Designing a minibinder against an HK97 gp10 family phage protein

The binder covers a broad surface of an HK97 gp10 family phage protein from Actinomycetes. That surface includes exposed strand edges, nonpolar and aromatic side chains on the neighbouring helices, and a cluster of arginines.

Target sequence: MASKFGVNLTGGRRLRTTMKKAGMDVKQLTAINKESAAIVAGAAKVRAPVGKPSRKRGRGRPKSGGALKGSIRPGATTRAGVIRAGSARVPYANVQHWGWPKRGIRAKFFISSAAKETEPTWVRNYERKMKTVIKQVKGK

Starting binder, 64 residues: QYVYPFLMVEKLDMDEKEIQETVDDAVELMKKMGVPNLEAMKKQMEEQLKNLPDGDFHFVEVHN

Predicted structure:
């Protein structure tokens, strides 16, 4: 899934640049980027395939699914939000997301679809921050 | 390969230096988060950012 879709927040004004003009520390962008990544990661957890609990003979407890869901974590830098999926315990995260047609595994796109579906929500967070920064420039 | 990086980035008036810094920061974070073998992913992220249109927030994906 290559394309990006977004909102022109201020007719070509960049949030990072506007913050600098307001004298604000751009490290504050890490928090908004992390919040945006967390919104997508939360939705991705809901969409992530849940492994079938292991079934042992009637005396064993089935193991719970959800290791892939638990491996989805957000992060951020001052320049971007980051989402990772998988771990040593969950080596199949990439196969579940992108698929493996030769092995009969369909792509689930659980992160990509989450990002697309929640786009209005995480874009609005950036819009709110921009609106606040613009007020500070104007009110000073 | 256990982990794939996904980026959420504002791309507007980014020159090549800023693209490099954005990708370097993300790669460093992912290394701290335990992601191995990032060299091919780093190059893919750089190329995708260079090719994105300006003026939008983007969700950037790295493919195998």
């Amino acid at each position: 899934m290559a394309s990006k879709f977004g909102v022109n927040l201020t007719g070509g004004r960049r949030l990072r640049t506007t913050m600098k003009k307001a004298g604000m520390d751009v490290k504050q962008l890490t928090a908004i980027n992390k919040e945006s990544a967390a919104i997508v990661a939360g939705a991705a957890k809901v969409r992530a395939p849940v492994g079938k609990p292991s079934r042992k003979r009637g005396r064993g407890r089935p193991k719970s699914g959800g290791a892939l869901k638990g491996s989805i974590r957000p992060g951020a830098t001052t320049r971007a939000g980051v989402i990772r999926a998988g771990s040593a315990r969950v080596p199949y995260a990439n196969v579940q997301h992108w698929g493996w047609p030769k092995r009969g595994i369909r792509a689930k796109f659980f992160i990509s679809s989450a990002a697309k579906e929640t786009e209005p929500t995480w874009v609005r967070n950036y819009e709110r921050k921009m609106k606040t920064v613009i007020k500070q420039v104007k009110g000073k | 390969q256990y982990v794939y990086p996904f980026l959420m980035v504002e791309k507007l008036d980014m020159d090549e230096k800023e693209i490099q810094e954005t990708v370097d920061d993300a790669v460093e974070l992912m290394k701290k988060m335990g992601v191995p073998n990032l060299e091919a992913m780093k190059k893919q992220m750089e190329e995708q950012l260079k090719n994105l249109p300006d003026g939008d927030f983007h969700f950037v994906e790295v493919h195998n």

At the start, the binder's first strand pairs with the backbone of target G81 and I83, its second strand meets target W122 and Y126, and its first helix faces target R14 and R79. All structures and effects on binding described here are computed, not measured. Every edit is in the binder, and each candidate is built on the running best, initially the starting design.

1. Predicted binding to the target under G55F is greatly impaired. Binder G55, in the second strand, only grazes target V7 and N8, and with phenylalanine there the complex cannot be modelled reliably. The site may need glycine's small size or backbone freedom.

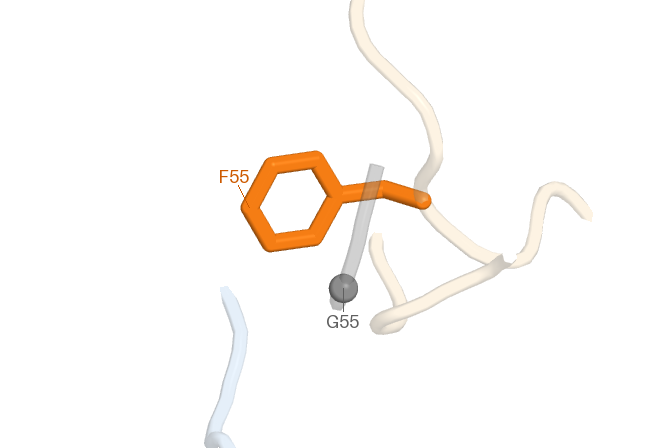
G55F is overlaid on the earlier pose, with the old side chain gray and the new one orange; target residues, blue in close-ups, are too distant to appear here. Throughout, dashed lines are the polar contacts of just the one model drawn; some don't hold up in repeat predictions, and the text doesn't count them.

2. For the F57Y variant, the computed result is a large loss of binding relative to the running best. Binder F57, in the second strand, rests against target L9, W122 and Y126, while the variant has no dependable placement. An added hydroxyl may be costly to bury among these largely nonpolar neighbours.

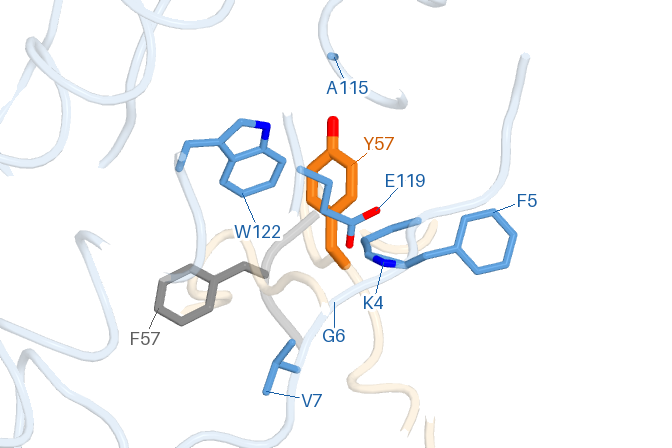
F57Y is overlaid on the earlier pose near target F5, V7, E119 and W122.

3. Predicted binding strength for the E18D variant seems far lower than for the running best. Binder E18, in the first helix, forms salt bridges with target R14 and R79. Aspartate keeps the charge but is one carbon shorter, so reach may matter, though there is no trustworthy model of the variant to confirm this.

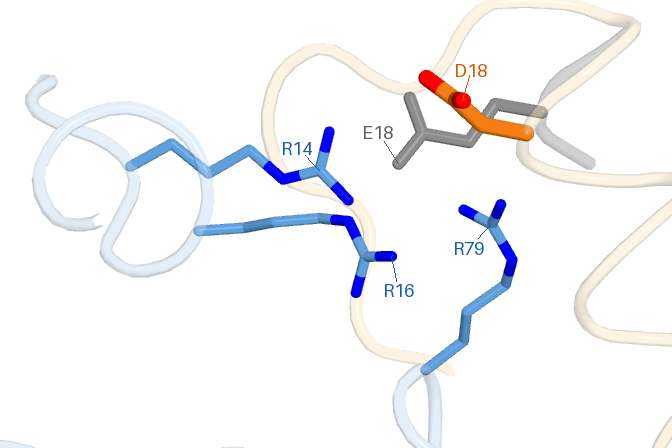
E18D is overlaid on the earlier pose beside target R14, R16 and R79.

4. Modelled binding under L12Q is roughly preserved, and the running best stays. Binder L12 lies in a loop against target G12, R13 and R14, which glutamine only brushes. Elsewhere, binder M33 gains a backbone hydrogen bond to target R84. Close packing by this leucine appears dispensable.

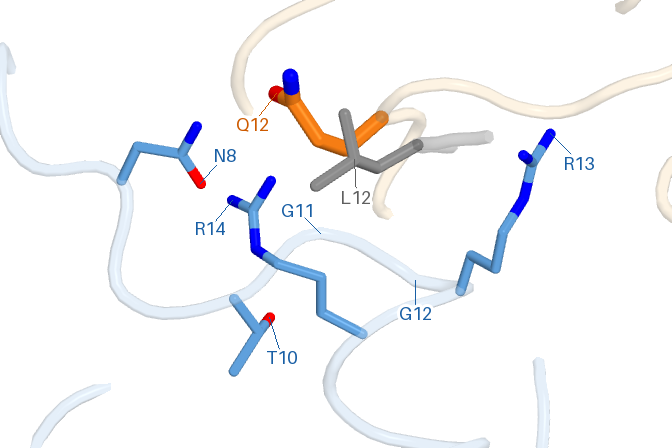
L12Q is shown with target G12, R13 and R14.

5. Binding is examined for P5V + D15S + G55F, and the prediction is a large loss relative to the running best. Beforehand, binder P5 in the first strand grazes target I83, binder D15 in a loop has no lasting contact, and binder G55 skims target V7 and N8. The variant cannot be placed with confidence. G55F is damaging alone and could account for the loss, leaving its companions unjudged.

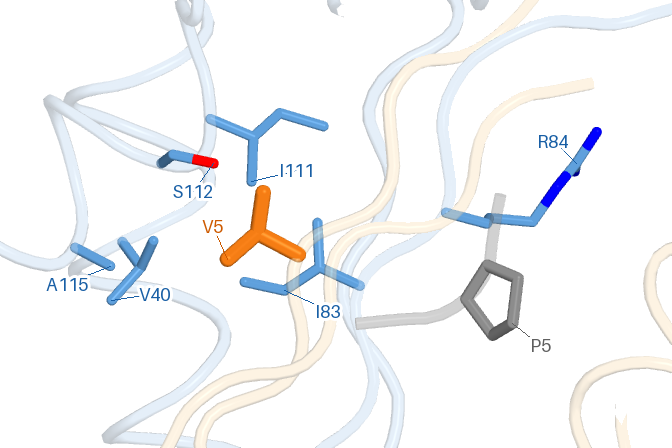
P5V is overlaid on the earlier pose near target V40, I83, R84 and I111.

6. Binding strength for P5V alone is predicted to be higher than for the running best, and the edit is carried forward. Valine lies against target R84, and binder Y4 gains a backbone hydrogen bond with target A85, although binder F6 and E10 lose some contacts. Proline lacks a backbone NH and fits strands poorly, so valine plausibly allows more regular pairing. A useful edit can thus hide in a losing combination.

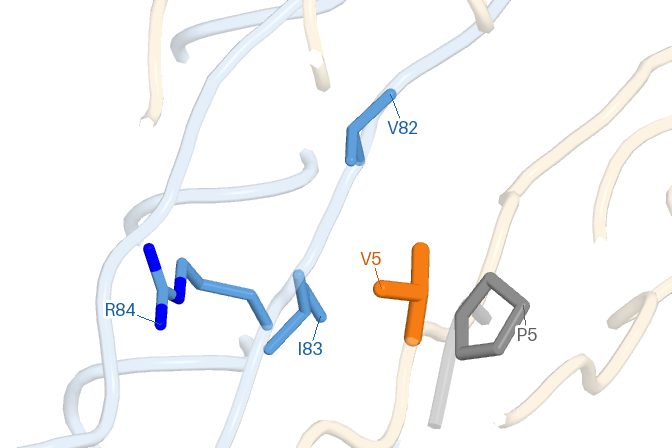
P5V is shown beside target V82, I83 and R84.

7. Under L12H + D25N + L29A, computed binding is severely impaired. In the first helix, binder N25 loses the aspartate's salt bridge to target R79. Binder A29 hardly reaches target A76 and T77, whereas leucine covers these plus G75 and V82. In the loop, binder H12 gains a hydrogen bond to the backbone of target G12. The helix losses are a likely cause, but no edit is isolated.

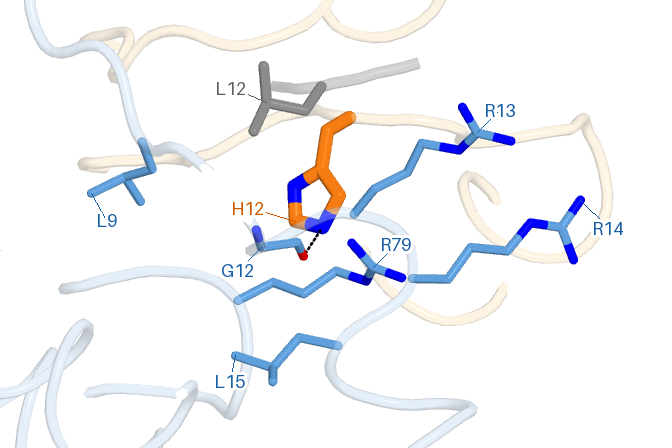
L12H is shown among target G12, R13, R14 and R79.

8. For V5I + D56G + F57M, the predicted result is a gain in binding, making this the running best. Binder I5 keeps the contact with target R84, while binder G56 gives up a salt bridge to target K4. Binder M57 still meets target W122 and Y126, but its backbone hydrogen bond moves from target V7 to target F5. Added flexibility may let the second strand settle differently, though credit belongs to the three edits together.

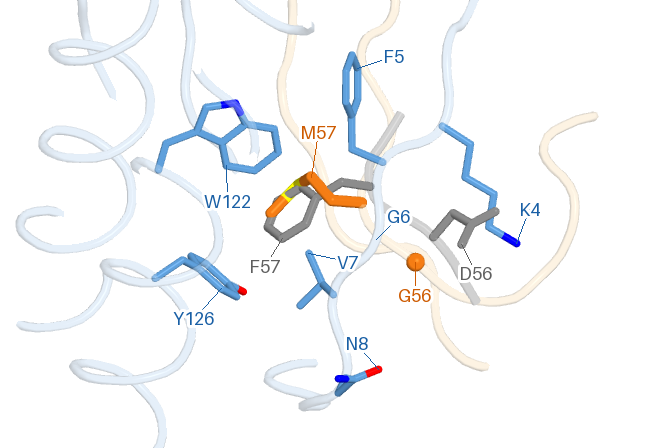
F57M and D56G are shown with target K4, F5, V7, W122 and Y126.

9. Modelled binding strength for V3I + E18Y + V60L seems far lower than for the running best. Binder Y18 loses the glutamate's salt bridges, here to target R16 and R79, and binder I3, in a loop, loosens its contact with target R84. The pose shifts, with binder L60 in the second strand meeting target V7 and N8's neighbour L9. Lost charge may contribute, but the causes cannot be separated.

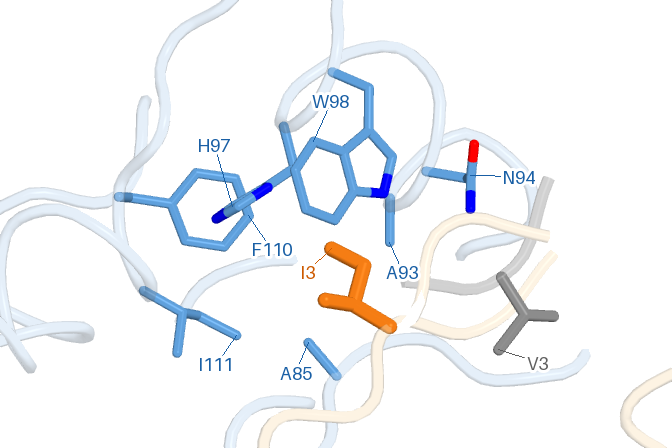
V3I is shown near target A85, H97 and W98, with the old binder overlaid on the new pose.

10. Binding under L52F is predicted to be impaired. Binder L52, in a loop, makes only glancing contact with target A2, and phenylalanine finds no steady partner. Binder E21 stops packing against target R79 while binder E10 gains target L9. These small changes do not clearly explain the loss.

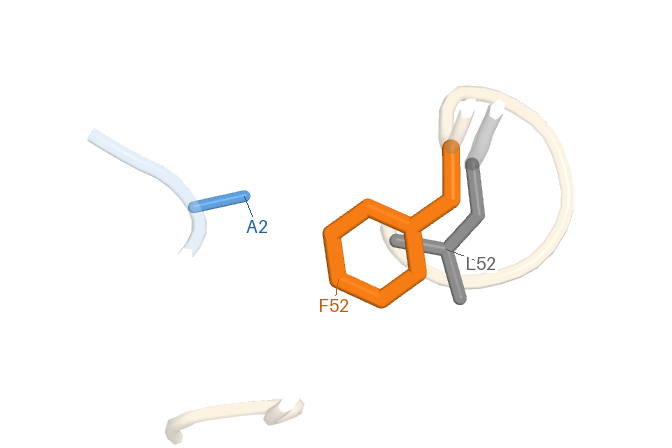
L52F is shown with target A2.

11. The I5F variant gives a computed loss of binding relative to the running best. Phenylalanine in the first strand keeps the contact with target R84 and adds target V82, so touching more is not enough. The branched, strand-favoring shapes of valine and isoleucine may fit better than a bulky ring.

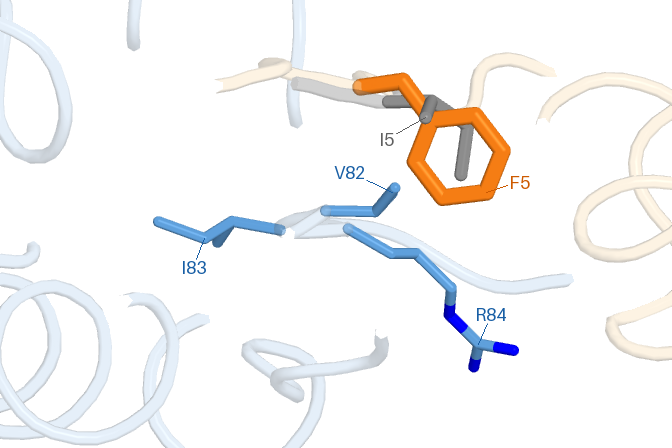
I5F is shown against target V82, I83 and R84.

12. Predicted binding strength for Y4F seems higher than for the running best, and the edit is kept. Binder F4 retains the tyrosine's backbone hydrogen bond with target A85 and its contacts with target H97, W98 and I111, and now also nestles against target A85, A93, N94 and F110. Removing the hydroxyl probably lets the ring sit more snugly in this largely nonpolar pocket.

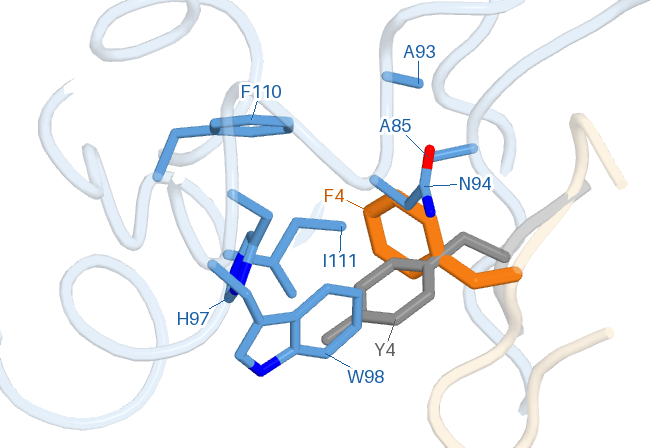
Y4F is shown among target A85, A93, N94, H97, W98, F110 and I111.

13. Modelled binding under F6L is impaired. Binder L6 keeps the first strand's pairing with target I83 and the contact with target I111, but loses target H97 and W98. Binder F4 also loses some packing. Hydrophobicity alone seems insufficient where a flat ring can reach the target's aromatic side chains.

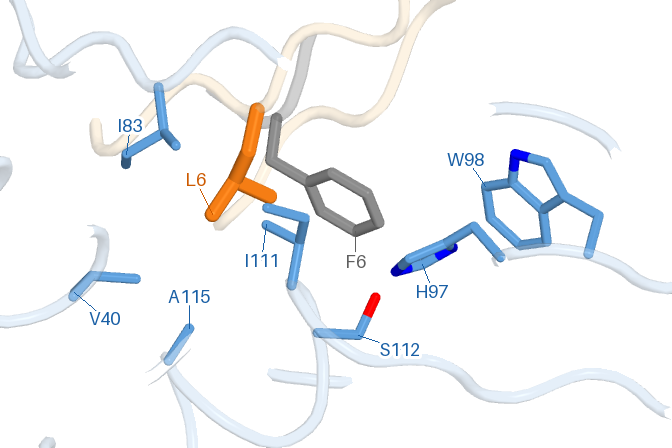
F6L is shown with target I83, H97, W98 and I111.

14. For E18W, the prediction is a large loss of binding relative to the running best. Tryptophan leans on target R13 and R79 but cannot replace the salt bridge to target R14, and binder L12 and D13 lose contacts too. Together with E18D, this suggests that the position needs both negative charge and length.

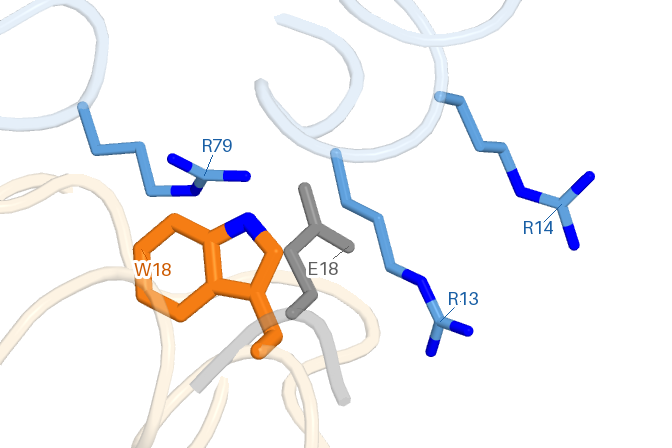
E18W is shown beside target R13, R14 and R79.

15. Computed binding strength for Y2P + E18D + V60I seems lower than for the running best. In the opening loop, binder P2 keeps target P91 but loses the tyrosine's contacts with target S87 and A88, including a backbone hydrogen bond. Binder D18 bridges to target R13 instead of R14, and binder I60 loses faint contact with target M1 and A2. Both the proline and the shorter acid are plausible causes.

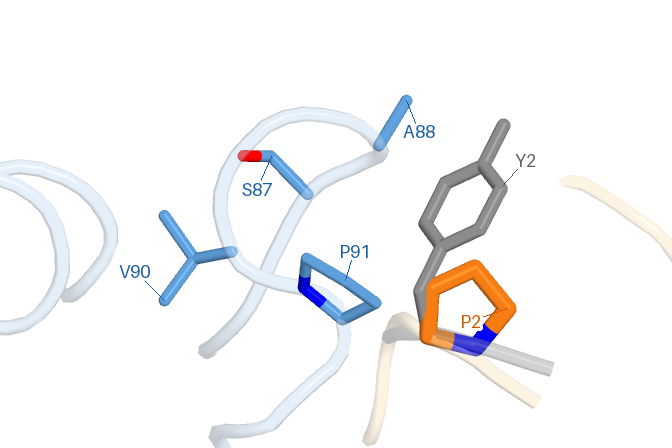
Y2P is shown with target S87, A88, V90 and P91.

16. Predicted binding under Y2F is essentially preserved, and the edit is not carried forward. Binder F2 makes the same backbone hydrogen bond with target S87 and covers target S87, A88 and P91 as tyrosine does. The hydroxyl appears to matter little here.

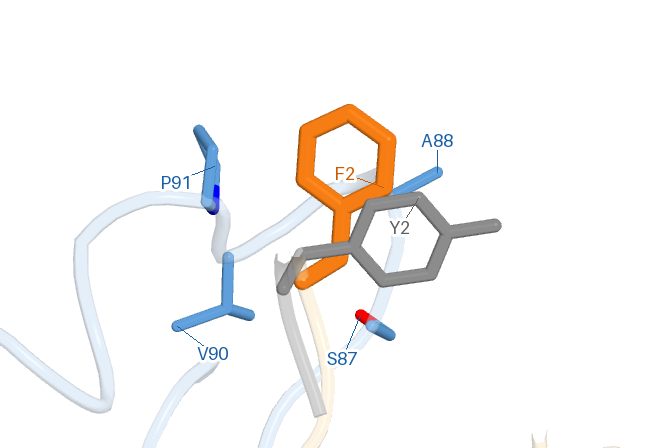
Y2F is shown with target S87, A88, V90 and P91.

The overall best is candidate 12, which differs from the start by Y4F + P5I + D56G + F57M and is predicted to bind far better.

Final binder: QYVFIFLMVEKLDMDEKEIQETVDDAVELMKKMGVPNLEAMKKQMEEQLKNLPDGGMHFVEVHN

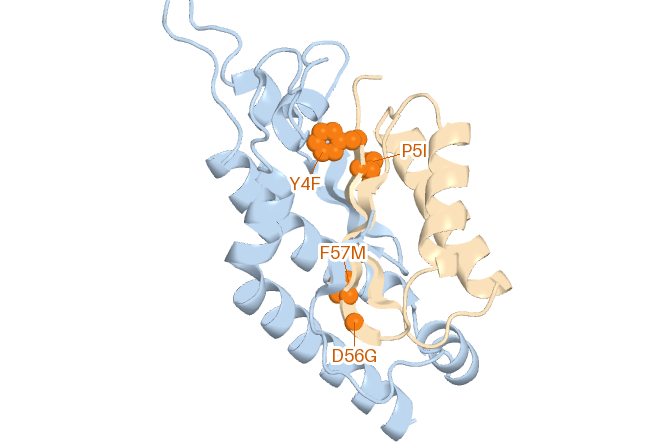
The whole final complex is shown with the target pale blue, the binder pale orange, and side chains that differ from the start as orange spheres.

The predictions favor a binder that pairs with the target's strand edges, through binder positions 4, 6 and 8 on one strand and 57, 59 and 61 on the other. They favor phenylalanine at binder positions 4 and 6, against target H97, W98 and I111, and valine or isoleucine between them. Binder position 2 accepts tyrosine or phenylalanine, while 57 appears to suit a nonpolar side chain against target W122 and Y126. Facing the target's arginines, the binder does best with glutamate at 18, and less direct evidence supports keeping its D25 and L29. In the binder, the predictions argue against proline or phenylalanine at 5, leucine at 6, a shorter or aromatic side chain at 18, phenylalanine at 52 or 55, and tyrosine at 57.